Student: The starting design is a nanobody against a bacterial 3-keto-disaccharide hydrolase domain-containing protein.

The target: MLLKSLTLRFYALSLGIMVANSLAAADNDGYTAIFNGKNMEGWKFFFDPKAPKDIDTSKNCTVKEGAIICSGKPTGFFYTEKSFTNYVLEYEWRFPVGSKPESNSGCLVHMQEPFNKNFPRSLEPQGRYLNHGKIFPIGLGKEEYSNLKFDQELLTKQLKPMGEWSKTEVTCQADGLVKVKVNGVQVSECQSVLKSGPIGFQSEQSEVHFRNIRLKQLP

The nanobody, numbered sequentially along its chain: QVQLVESGGGMVQPGGSLRLSCAASGFTDGRYYSSWVRRAPGKGPEWVSTIDSVWDDTSYAESVEGRFTISRDNAKNTLYLQMNSLKPEDTALYYCAKPEKGENFGGDAYWGQGTQVTVSS

Folding the sequences together gives this model.
Amino acid sequence: MLLKSLTLRFYALSLGIMVANSLAAADNDGYTAIFNGKNMEGWKFFFDPKAPKDIDTSKNCTVKEGAIICSGKPTGFFYTEKSFTNYVLEYEWRFPVGSKPESNSGCLVHMQEPFNKNFPRSLEPQGRYLNHGKIFPIGLGKEEYSNLKFDQELLTKQLKPMGEWSKTEVTCQADGLVKVKVNGVQVSECQSVLKSGPIGFQSEQSEVHFRNIRLKQLP
Amino acid sequence: QVQLVESGGGMVQPGGSLRLSCAASGFTDGRYYSSWVRRAPGKGPEWVSTIDSVWDDTSYAESVEGRFTISRDNAKNTLYLQMNSLKPEDTALYYCAKPEKGENFGGDAYWGQGTQVTVSS
């Protein structure tokens, strides 16, 4: 009997506990938001160790109108504390109007500690505008991945102008298969020995915006 | 242990060509990026070109694009820079490097000792 579910009903009112249960509720399509749309609470940050120590890093990733605005200066990434496996990650991204075609960002999946450098051991569905979703197996040897594929022609057909939002889906299966769809079209895949880890988003010298970061657990 | 050894430098007249080589050994850490970086007299380091071994993607500084070609030979574990239409401003000590990522060579990177290229009329 679920009498104990009564003890989990949002008494976080008084102490901020159990808010995670309400945030864990899935949307109608089975996705759970992992970005709250309001602030960066729940996210950890890494910034380039060579960045000036007096830089105001609180301005690197701000939230405005439901979107994360990352300056990319300094280079860094924000990431989940929790590890995930066997999921579909969905997020929307854009570069501002007037951005250069070589504007860069990234998504990091299956991140492996330590997080003490700009590019931790992980799989990176790359976020450079012109080849978004091209997977880089950061810190993996040739024997640690296979079936690395990317279709540049298909991606180019899916690119939207600067200022417009695009949607990327990263499927991370329990067996280590990673697939990337951009605007509904699969553009890349990779089989990896890495099967779990935190999820991160990278900004690298270019302003980039993220929103609607959601995750669906697969059966 | 990691070791990078450049060769192929020398003196050449403007408009000439040279091919630089970088022999690499001891790389087992999954590094994918290889770069050429040059240092002209009295100047700091200038990135020239990068290739990755995952996708074979290449990139070039604007000052050399169309004249220089980076390539690699996996069987020989060797990086190359074919330099054509050389100009006096290409005079520099040329290094190969293995950075963590592409054009980012300020952090955790391995460097060779360099090979001198001199372009003079």
């Amino acid at each position: 009997m679920l009498l104990k579910s009564l003890t989990l009903r949002f008494y976080a009112l008084s102490l901020g506990i159990m808010v995670a249960n309400s945030l864990a509720a899935a949307d109608n399509d089975g996705y759970t938001a992992i970005f709250n749309g309001k602030n960066m609470e729940g996210w950890k940050f890494f910034f380039d160790p060579k960045a000036p120590k007096d830089i105001d890093t609180s301005k690197n990733c701000t939230v405005k109108e439901g979107a994360i605005i990352c300056s990319g200066k300094p280079t860094g990434f924000f990431y989940t504390e929790k590890s995930f496996t066997n999921y579909v990650l969905e997020y929307e991204w854009r570069f501002p109007v007037g951005s250069k075609p070589e504007s860069n960002s990234g998504c990091l999946v299956h991140m492996q500690e330590p997080f003490n450098k700009n590019f931790p051991r992980s799989l990176e569905p790359q976020g450079r505008y012109l080849n978004h979703g091209k997977i880089f197996p950061i810190g993996l040897g040739k024997e640690e991945y296979s079936n690395l594929k990317f279709d540049q022609e298909l991606l180019t057909k899916q690119l939207k102008p600067m200022g417009e939002w695009s949607k990327t889906e990263v499927t991370c299966q329990a067996d280590g298969l990673v697939k990337v769809k951009v605007n509904g079209v699969q553009v890349s895949e990779c089989q990896s020995v890495l099967k779990s880890g935190p999820i991160g988003f990278q900004s690298e010298q270019s302003e980039v915006h993220f929103r609607n970061i959601r995750l669906k657990q697969l059966p | 242990q990691v070791q990078l050894v450049e060769s192929g430098g020398g003196m050449v007249q403007p408009g000439g060509s040279l091919r630089l080589s970088c022999a690499a050994s001891g790389f087992t850490d999954g590094r994918y990026y290889s770069s050429w970086v040059r240092r002209a007299p009295g100047k700091g380091p200038e990135w020239v070109s990068t290739i990755d071994s995952v996708w074979d993607d290449t990139s070039y500084a604007e000052s050399v694009e169309g004249r220089f070609t980076i390539s690699r030979d996996n069987a020989k574990n060797t990086l190359y820079l074919q330099m054509n239409s050389l100009k006096p401003e290409d005079t520099a000590l040329y290094y190969c490097a293995k950075p963590e990522k592409g054009e980012n060579f300020g952090g955790d990177a391995y460097w060779g000792q360099g090979t001198q290229v001199t372009v003079s009329s």

How does it sit?

Tutor: Every structure and outcome here is a computed prediction rather than a measurement. In the binder's CDR2 loop, Trp55 lies against target Lys134, Phe136, Leu148, Lys149 and Phe150 and hydrogen-bonds to the Ile135 backbone. Binder Asp57 forms a salt bridge with target Lys134. Binder Tyr33 and Asp52 meet target Phe136, while binder Tyr32 and Val54 meet target Pro137. In CDR3, Glu100 pairs with target Lys117, and Lys101 with target Glu124 and Glu204.

Student: Is it a better binder with alanine in place of Tyr32 and serine in place of Trp55?

Tutor: No, it's predicted to be far poorer, with no reliable bound arrangement. Two aromatic rings that covered target surface give way to small side chains, though this round cannot separate their effects. The starting design remains the current lead.

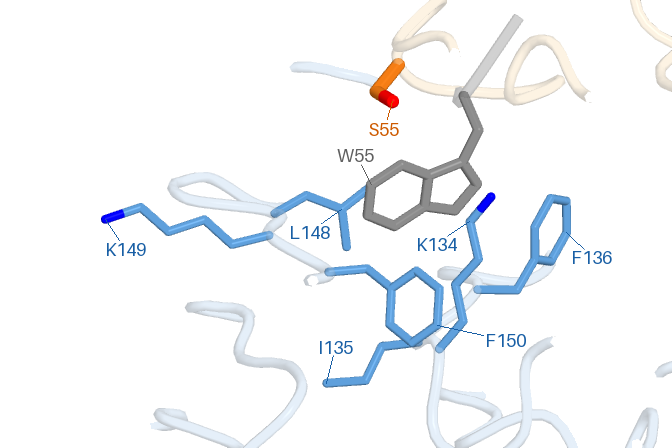
Serine (orange) in place of binder Trp55 (gray), with target residues in blue, including Lys134, Phe136 and Leu148. The close-ups each come from a single predicted structure, whose polar contacts are dashed; only those that persist from model to model count as bonds in the text.

Student: Is glycine in place of Asp56 likely to harm binding?

Tutor: No, it's predicted to be neutral, and it isn't kept. Neither residue makes a lasting target contact, despite lying between two that do. Elsewhere, binder Lys101 adds packing against target Glu204, without evident benefit.

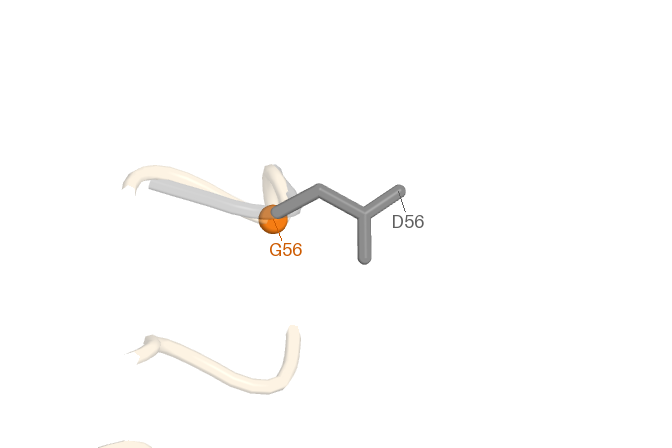
Glycine in place of Asp56, with no target residue near enough to draw.

Student: What does threonine in place of Tyr32 do to target engagement?

Tutor: The prediction is essentially no change, so the current lead stays. Tyrosine touches target Pro137 and hydrogen-bonds to the Leu140 backbone, whereas threonine holds no steady contact. Those interactions appear dispensable.

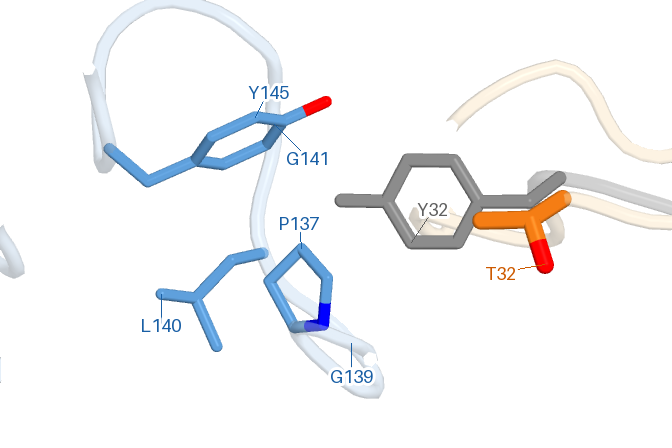
Threonine in place of Tyr32, near target Pro137, Leu140 and Tyr145.

Student: True or false: leucine in place of Trp55 makes a weaker binder.

Tutor: True, predicted binding becomes far weaker, and the nanobody cannot be placed with confidence. Leucine is hydrophobic, but it lacks the broad ring and the NH that bonds to the target's Ile135 backbone. Hydrophobicity alone seems insufficient.

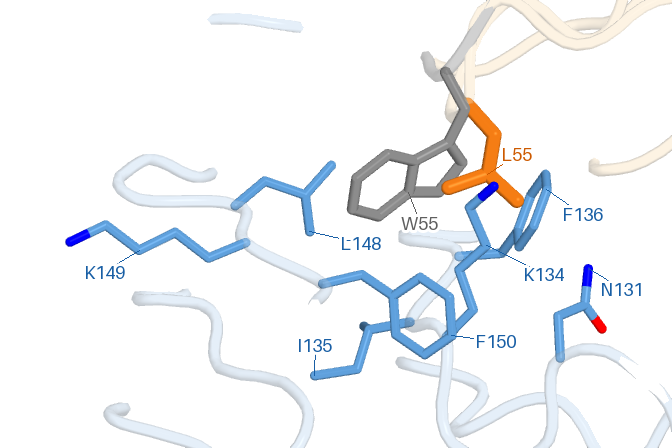
Leucine in place of Trp55, overlaid on the earlier pose beside target Ile135, Phe136 and Leu148.

Student: Do glutamate in place of Asp52 and arginine in place of Lys101 make a better binder?

Tutor: Yes, the pair is predicted to bind better, and both enter the current lead. Position 52 still rests on target Phe136. Lys101 touched target Phe119, paired with Glu124 and Glu204, and hydrogen-bonded to Gln202. Arginine keeps Phe119 and the Glu204 bridge, loses the other two links, and packs against target Asn118 and Glu204. Its broad, flat tip may help, but neither mutation can be credited alone.

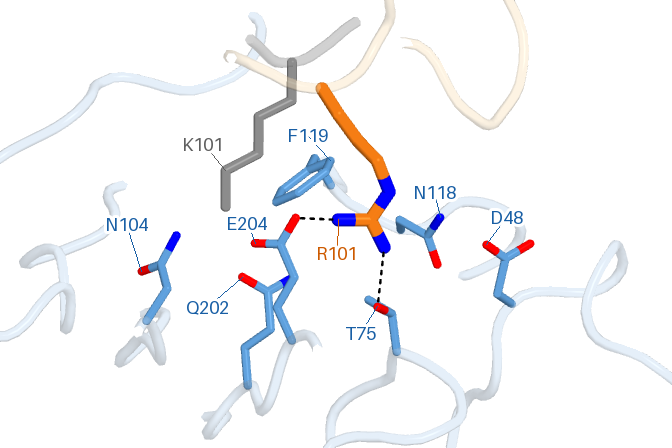
Arginine in place of Lys101, near target Asn118, Phe119, Gln202 and Glu204.

Student: Is aspartate in place of Trp55 likely to be harmful?

Tutor: Yes, it's predicted to be very harmful, leaving no trustworthy pose. A short, charged side chain is presumably a poor cover for target Phe136, Leu148 and Phe150, even with lysines nearby.

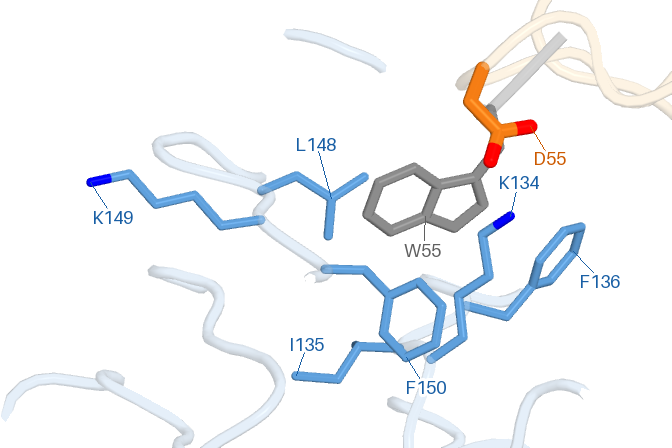
Aspartate in place of Trp55, overlaid on the earlier pose near target Lys134, Phe136 and Phe150.

Student: How does methionine in place of Trp55 affect engagement?

Tutor: Much weaker engagement is expected, and the placement is uncertain. Methionine is flexible and nonpolar, but probably cannot reproduce tryptophan's flat face, and its side chain donates no hydrogen bond to target Ile135.

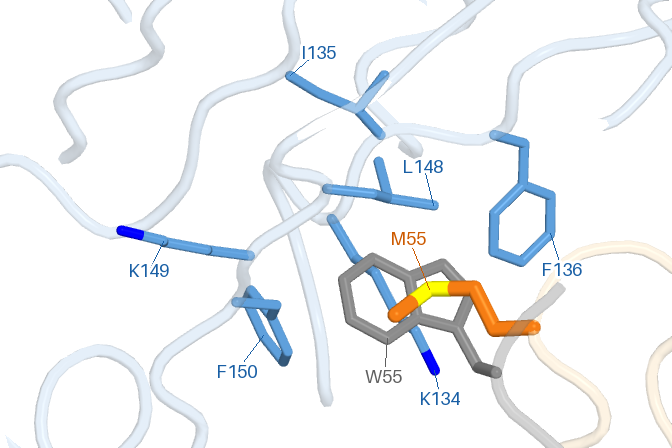
Methionine in place of Trp55, beside target Ile135, Phe136 and Leu148.

Student: True or false: threonine in place of both Trp55 and Arg101 weakens binding.

Tutor: True, modelled binding is far weaker, with no convincing complex. The pair removes the CDR2 ring and the positive charge that met target Glu204. Losing tryptophan could be enough, so the cost at position 101 is unknown.

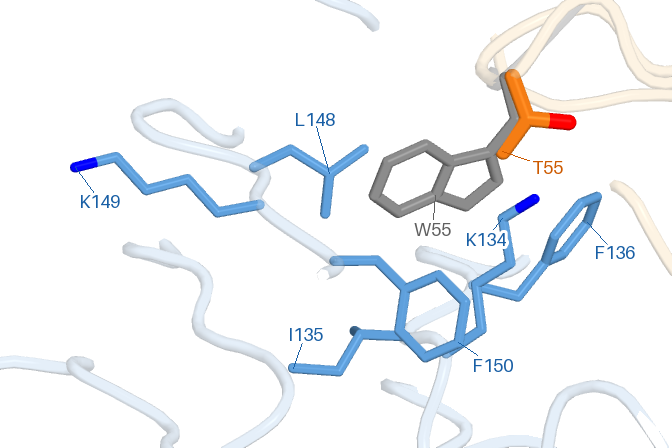
Threonine in place of Trp55, overlaid on the earlier pose near target Phe136, Leu148 and Lys149.

Student: Is the version with proline in place of Asp29 and valine in place of Arg31 a better binder?

Tutor: Yes, it's computed to be better, and both mutations carry forward. Neither old CDR1 residue held a steady contact. Val31 now sits against target Phe136, Pro137 and Ile138, while Pro29 grazes target Gly139, Leu140 and Gly141. Binder Tyr32 gives up the contacts it had with target Pro137 and Ile138. Compact nonpolar residues plausibly suit this hydrophobic stretch, though their shares are unresolved.

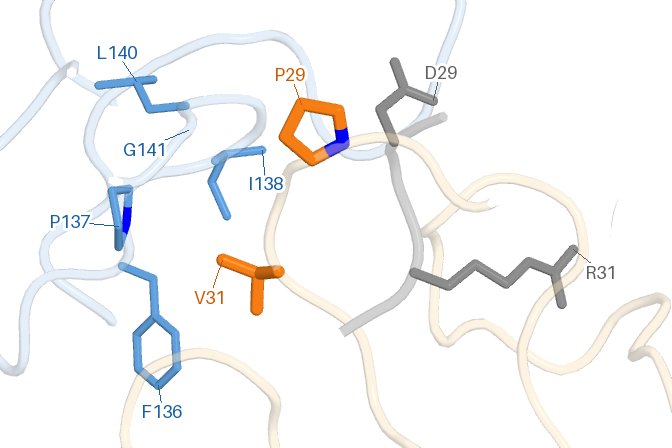
Valine in place of Arg31 and proline in place of Asp29, with the old binder overlaid on the new pose near target Phe136, Pro137, Ile138 and Leu140.

Student: Is glutamate in place of Asp57 likely to hurt?

Tutor: Yes, the predicted harm is large, and no dependable pose emerges. Aspartate pairs with target Lys134. Glutamate keeps the charge but adds a carbon, which suggests that length and geometry matter here.

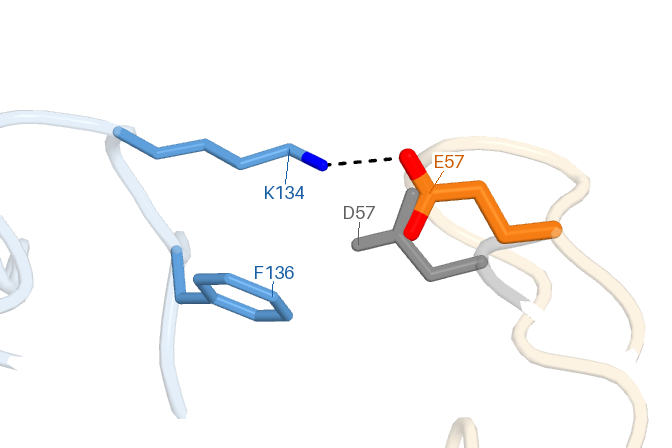
Glutamate in place of Asp57, beside target Lys134 and Phe136.

Student: What follows from tyrosine in place of Val31 and histidine in place of Phe105?

Tutor: Engagement is predicted to fall sharply, with no clear binding position. Tyrosine may be too bulky where valine met target Phe136 through Ile138. Binder Phe105 had no steady target contact, but it might support CDR3, so either mutation could be responsible.

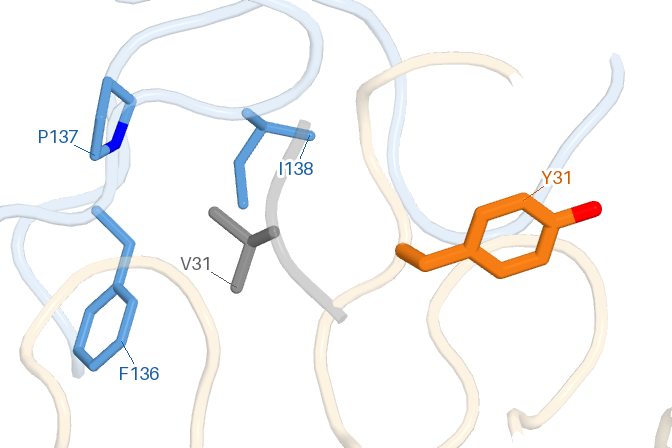
Tyrosine in place of Val31, overlaid on the earlier pose beside target Phe136, Pro137 and Ile138.

Student: True or false: asparagine in place of Asp57, with histidine in place of Phe105, makes a weaker binder.

Tutor: True, it's expected to be much weaker, and its pose is unreliable. Asparagine resembles aspartate in size but cannot form a salt bridge with target Lys134. That is a plausible cause, although the histidine again prevents a clean attribution.

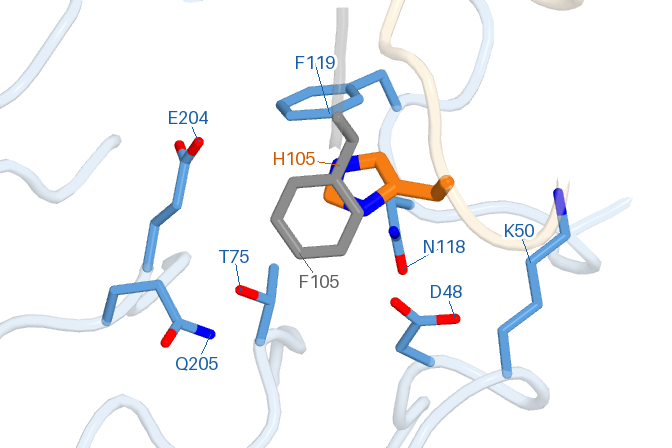
Histidine in place of Phe105, overlaid on the earlier pose near target Lys50, Phe119 and Glu204.

Student: Do aspartate in place of Val31 and tyrosine in place of Glu52 improve on the current lead?

Tutor: No, predicted binding is far poorer, without a credible pose. Both old residues touch target Phe136. Charge at position 31 may be costly against that nonpolar surface, and a ring at 52 may crowd it.

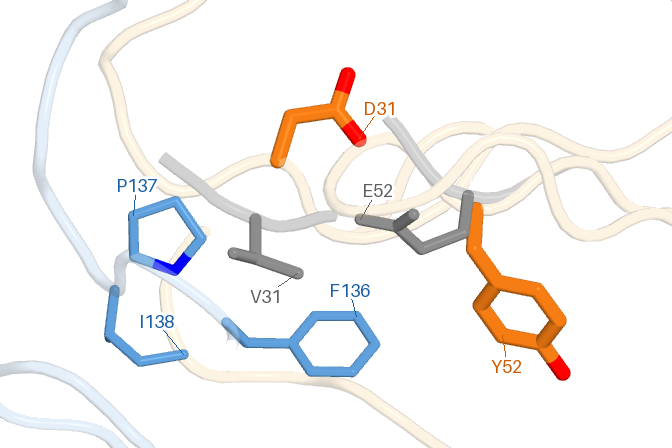
Aspartate in place of Val31 and tyrosine in place of Glu52, overlaid on the earlier pose near target Phe136, Pro137 and Ile138.

Student: Are isoleucine in place of Val31 and tyrosine in place of Trp55 likely to be harmful?

Tutor: Yes, modelled binding is worse, though the drop is smaller than with the other Trp55 replacements. Tyr55 touches target Lys134, Ile135 and Leu148 and keeps the backbone hydrogen bond, but loses Phe136, Lys149 and Phe150. Ile31 loses valine's contacts, while binder Tyr32 reaches target Phe136 and the backbones of Pro137 and Leu140. A smaller aromatic may partly stand in for tryptophan, but either mutation could contribute to the loss.

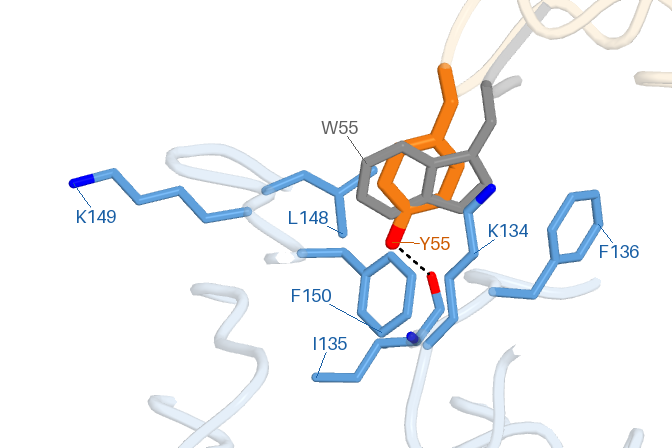
Tyrosine in place of Trp55, beside target Lys134, Ile135 and Leu148.

Student: What is the consequence of proline in place of Asp57?

Tutor: Much weaker engagement is predicted, with no secure placement. Proline removes the charge facing target Lys134, and its constrained backbone may also distort CDR2.

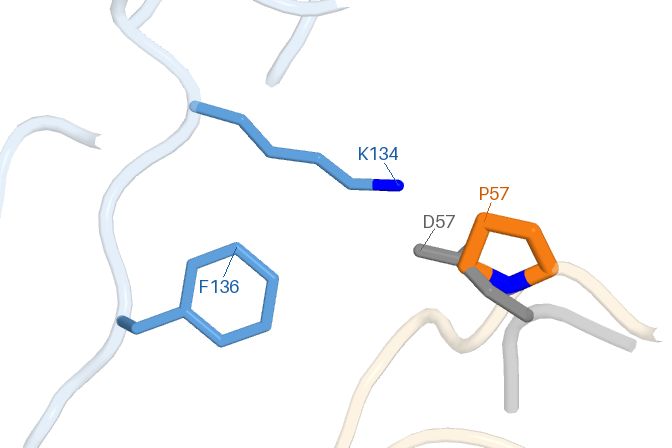
Proline in place of Asp57, overlaid on the earlier pose beside target Lys134 and Phe136.

Student: True or false: aspartate in place of Ser53 weakens binding.

Tutor: False, predicted binding becomes stronger, and the mutation joins the current lead. Serine had no steady contact, and aspartate only brushes target Lys142. The pose shifts, and binder Glu100 regains the salt bridge to target Lys117 seen at the start. Charge attraction or the repositioning may help, as the faint contact explains little.

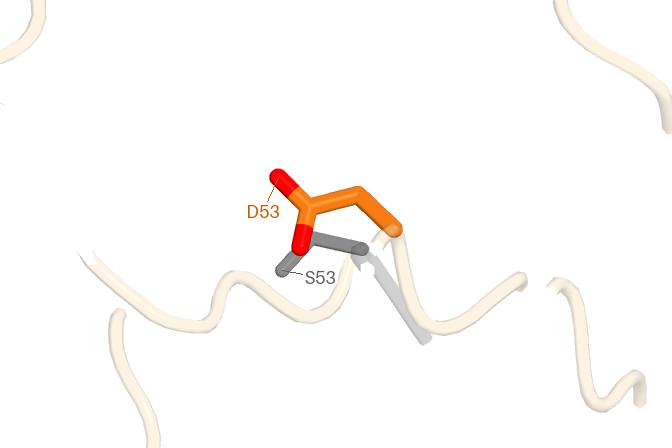
Aspartate in place of Ser53, with no target residue near enough to draw.

Student: Does lysine in place of Arg101 give a better binder?

Tutor: Yes, it's predicted to be better, and it is kept. By this round, arginine touches target Phe119 and pairs with Glu124. Lysine does both and also meets target Ile138, so its slimmer chain may suit the shifted pose. Arginine arrived alongside Glu52, so it was never shown to help by itself.

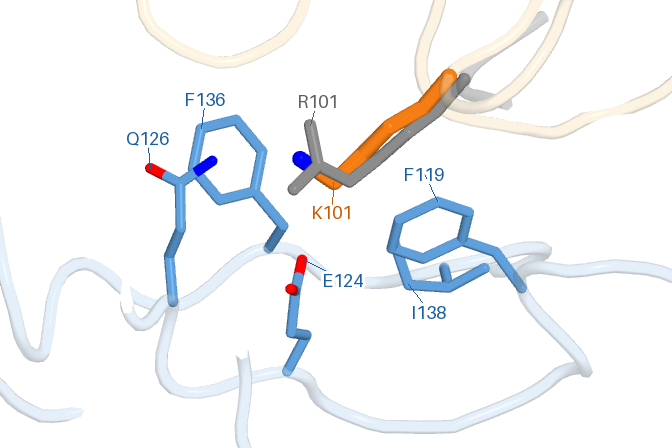
Lysine in place of Arg101, near target Phe119, Glu124 and Ile138.

Student: Which design ranks highest overall?

Tutor: This one: QVQLVESGGGMVQPGGSLRLSCAASGFTPGVYYSSWVRRAPGKGPEWVSTIEDVWDDTSYAESVEGRFTISRDNAKNTLYLQMNSLKPEDTALYYCAKPEKGENFGGDAYWGQGTQVTVSS

It differs from the start by Pro29, Val31, Glu52 and Asp53. It is predicted to bind far better, with a confidently modelled interface.

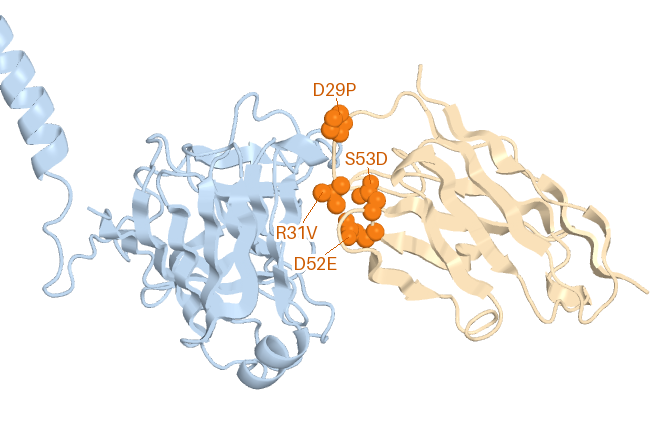
The final complex, with the target pale blue, the binder pale orange and side chains that differ from the start as orange spheres.

Student: What does this target want from a binder?

Tutor: The predictions favor nonpolar coverage of the target's Phe136 to Ile138 strand and neighboring Leu148 to Phe150. On the binder, that means tryptophan at 55, with its broad ring and hydrogen bond, and compact Val31 and Val54, with Pro29 against target Leu140 and Gly141.

Around that patch they favor matched charges: binder Asp57, Glu100 and Asp108 meet target Lys134, Lys117 and Lys50, respectively, and binder Lys101 meets target Glu124. Aspartate is also preferred to serine at binder position 53, while 32 and 56 each tolerate a smaller residue in the starting design.

They disfavor every tested replacement of binder Trp55 or Asp57, even glutamate at 57. Larger or charged residues at 31 and histidine at 105 also look risky, though that evidence comes only from paired mutations.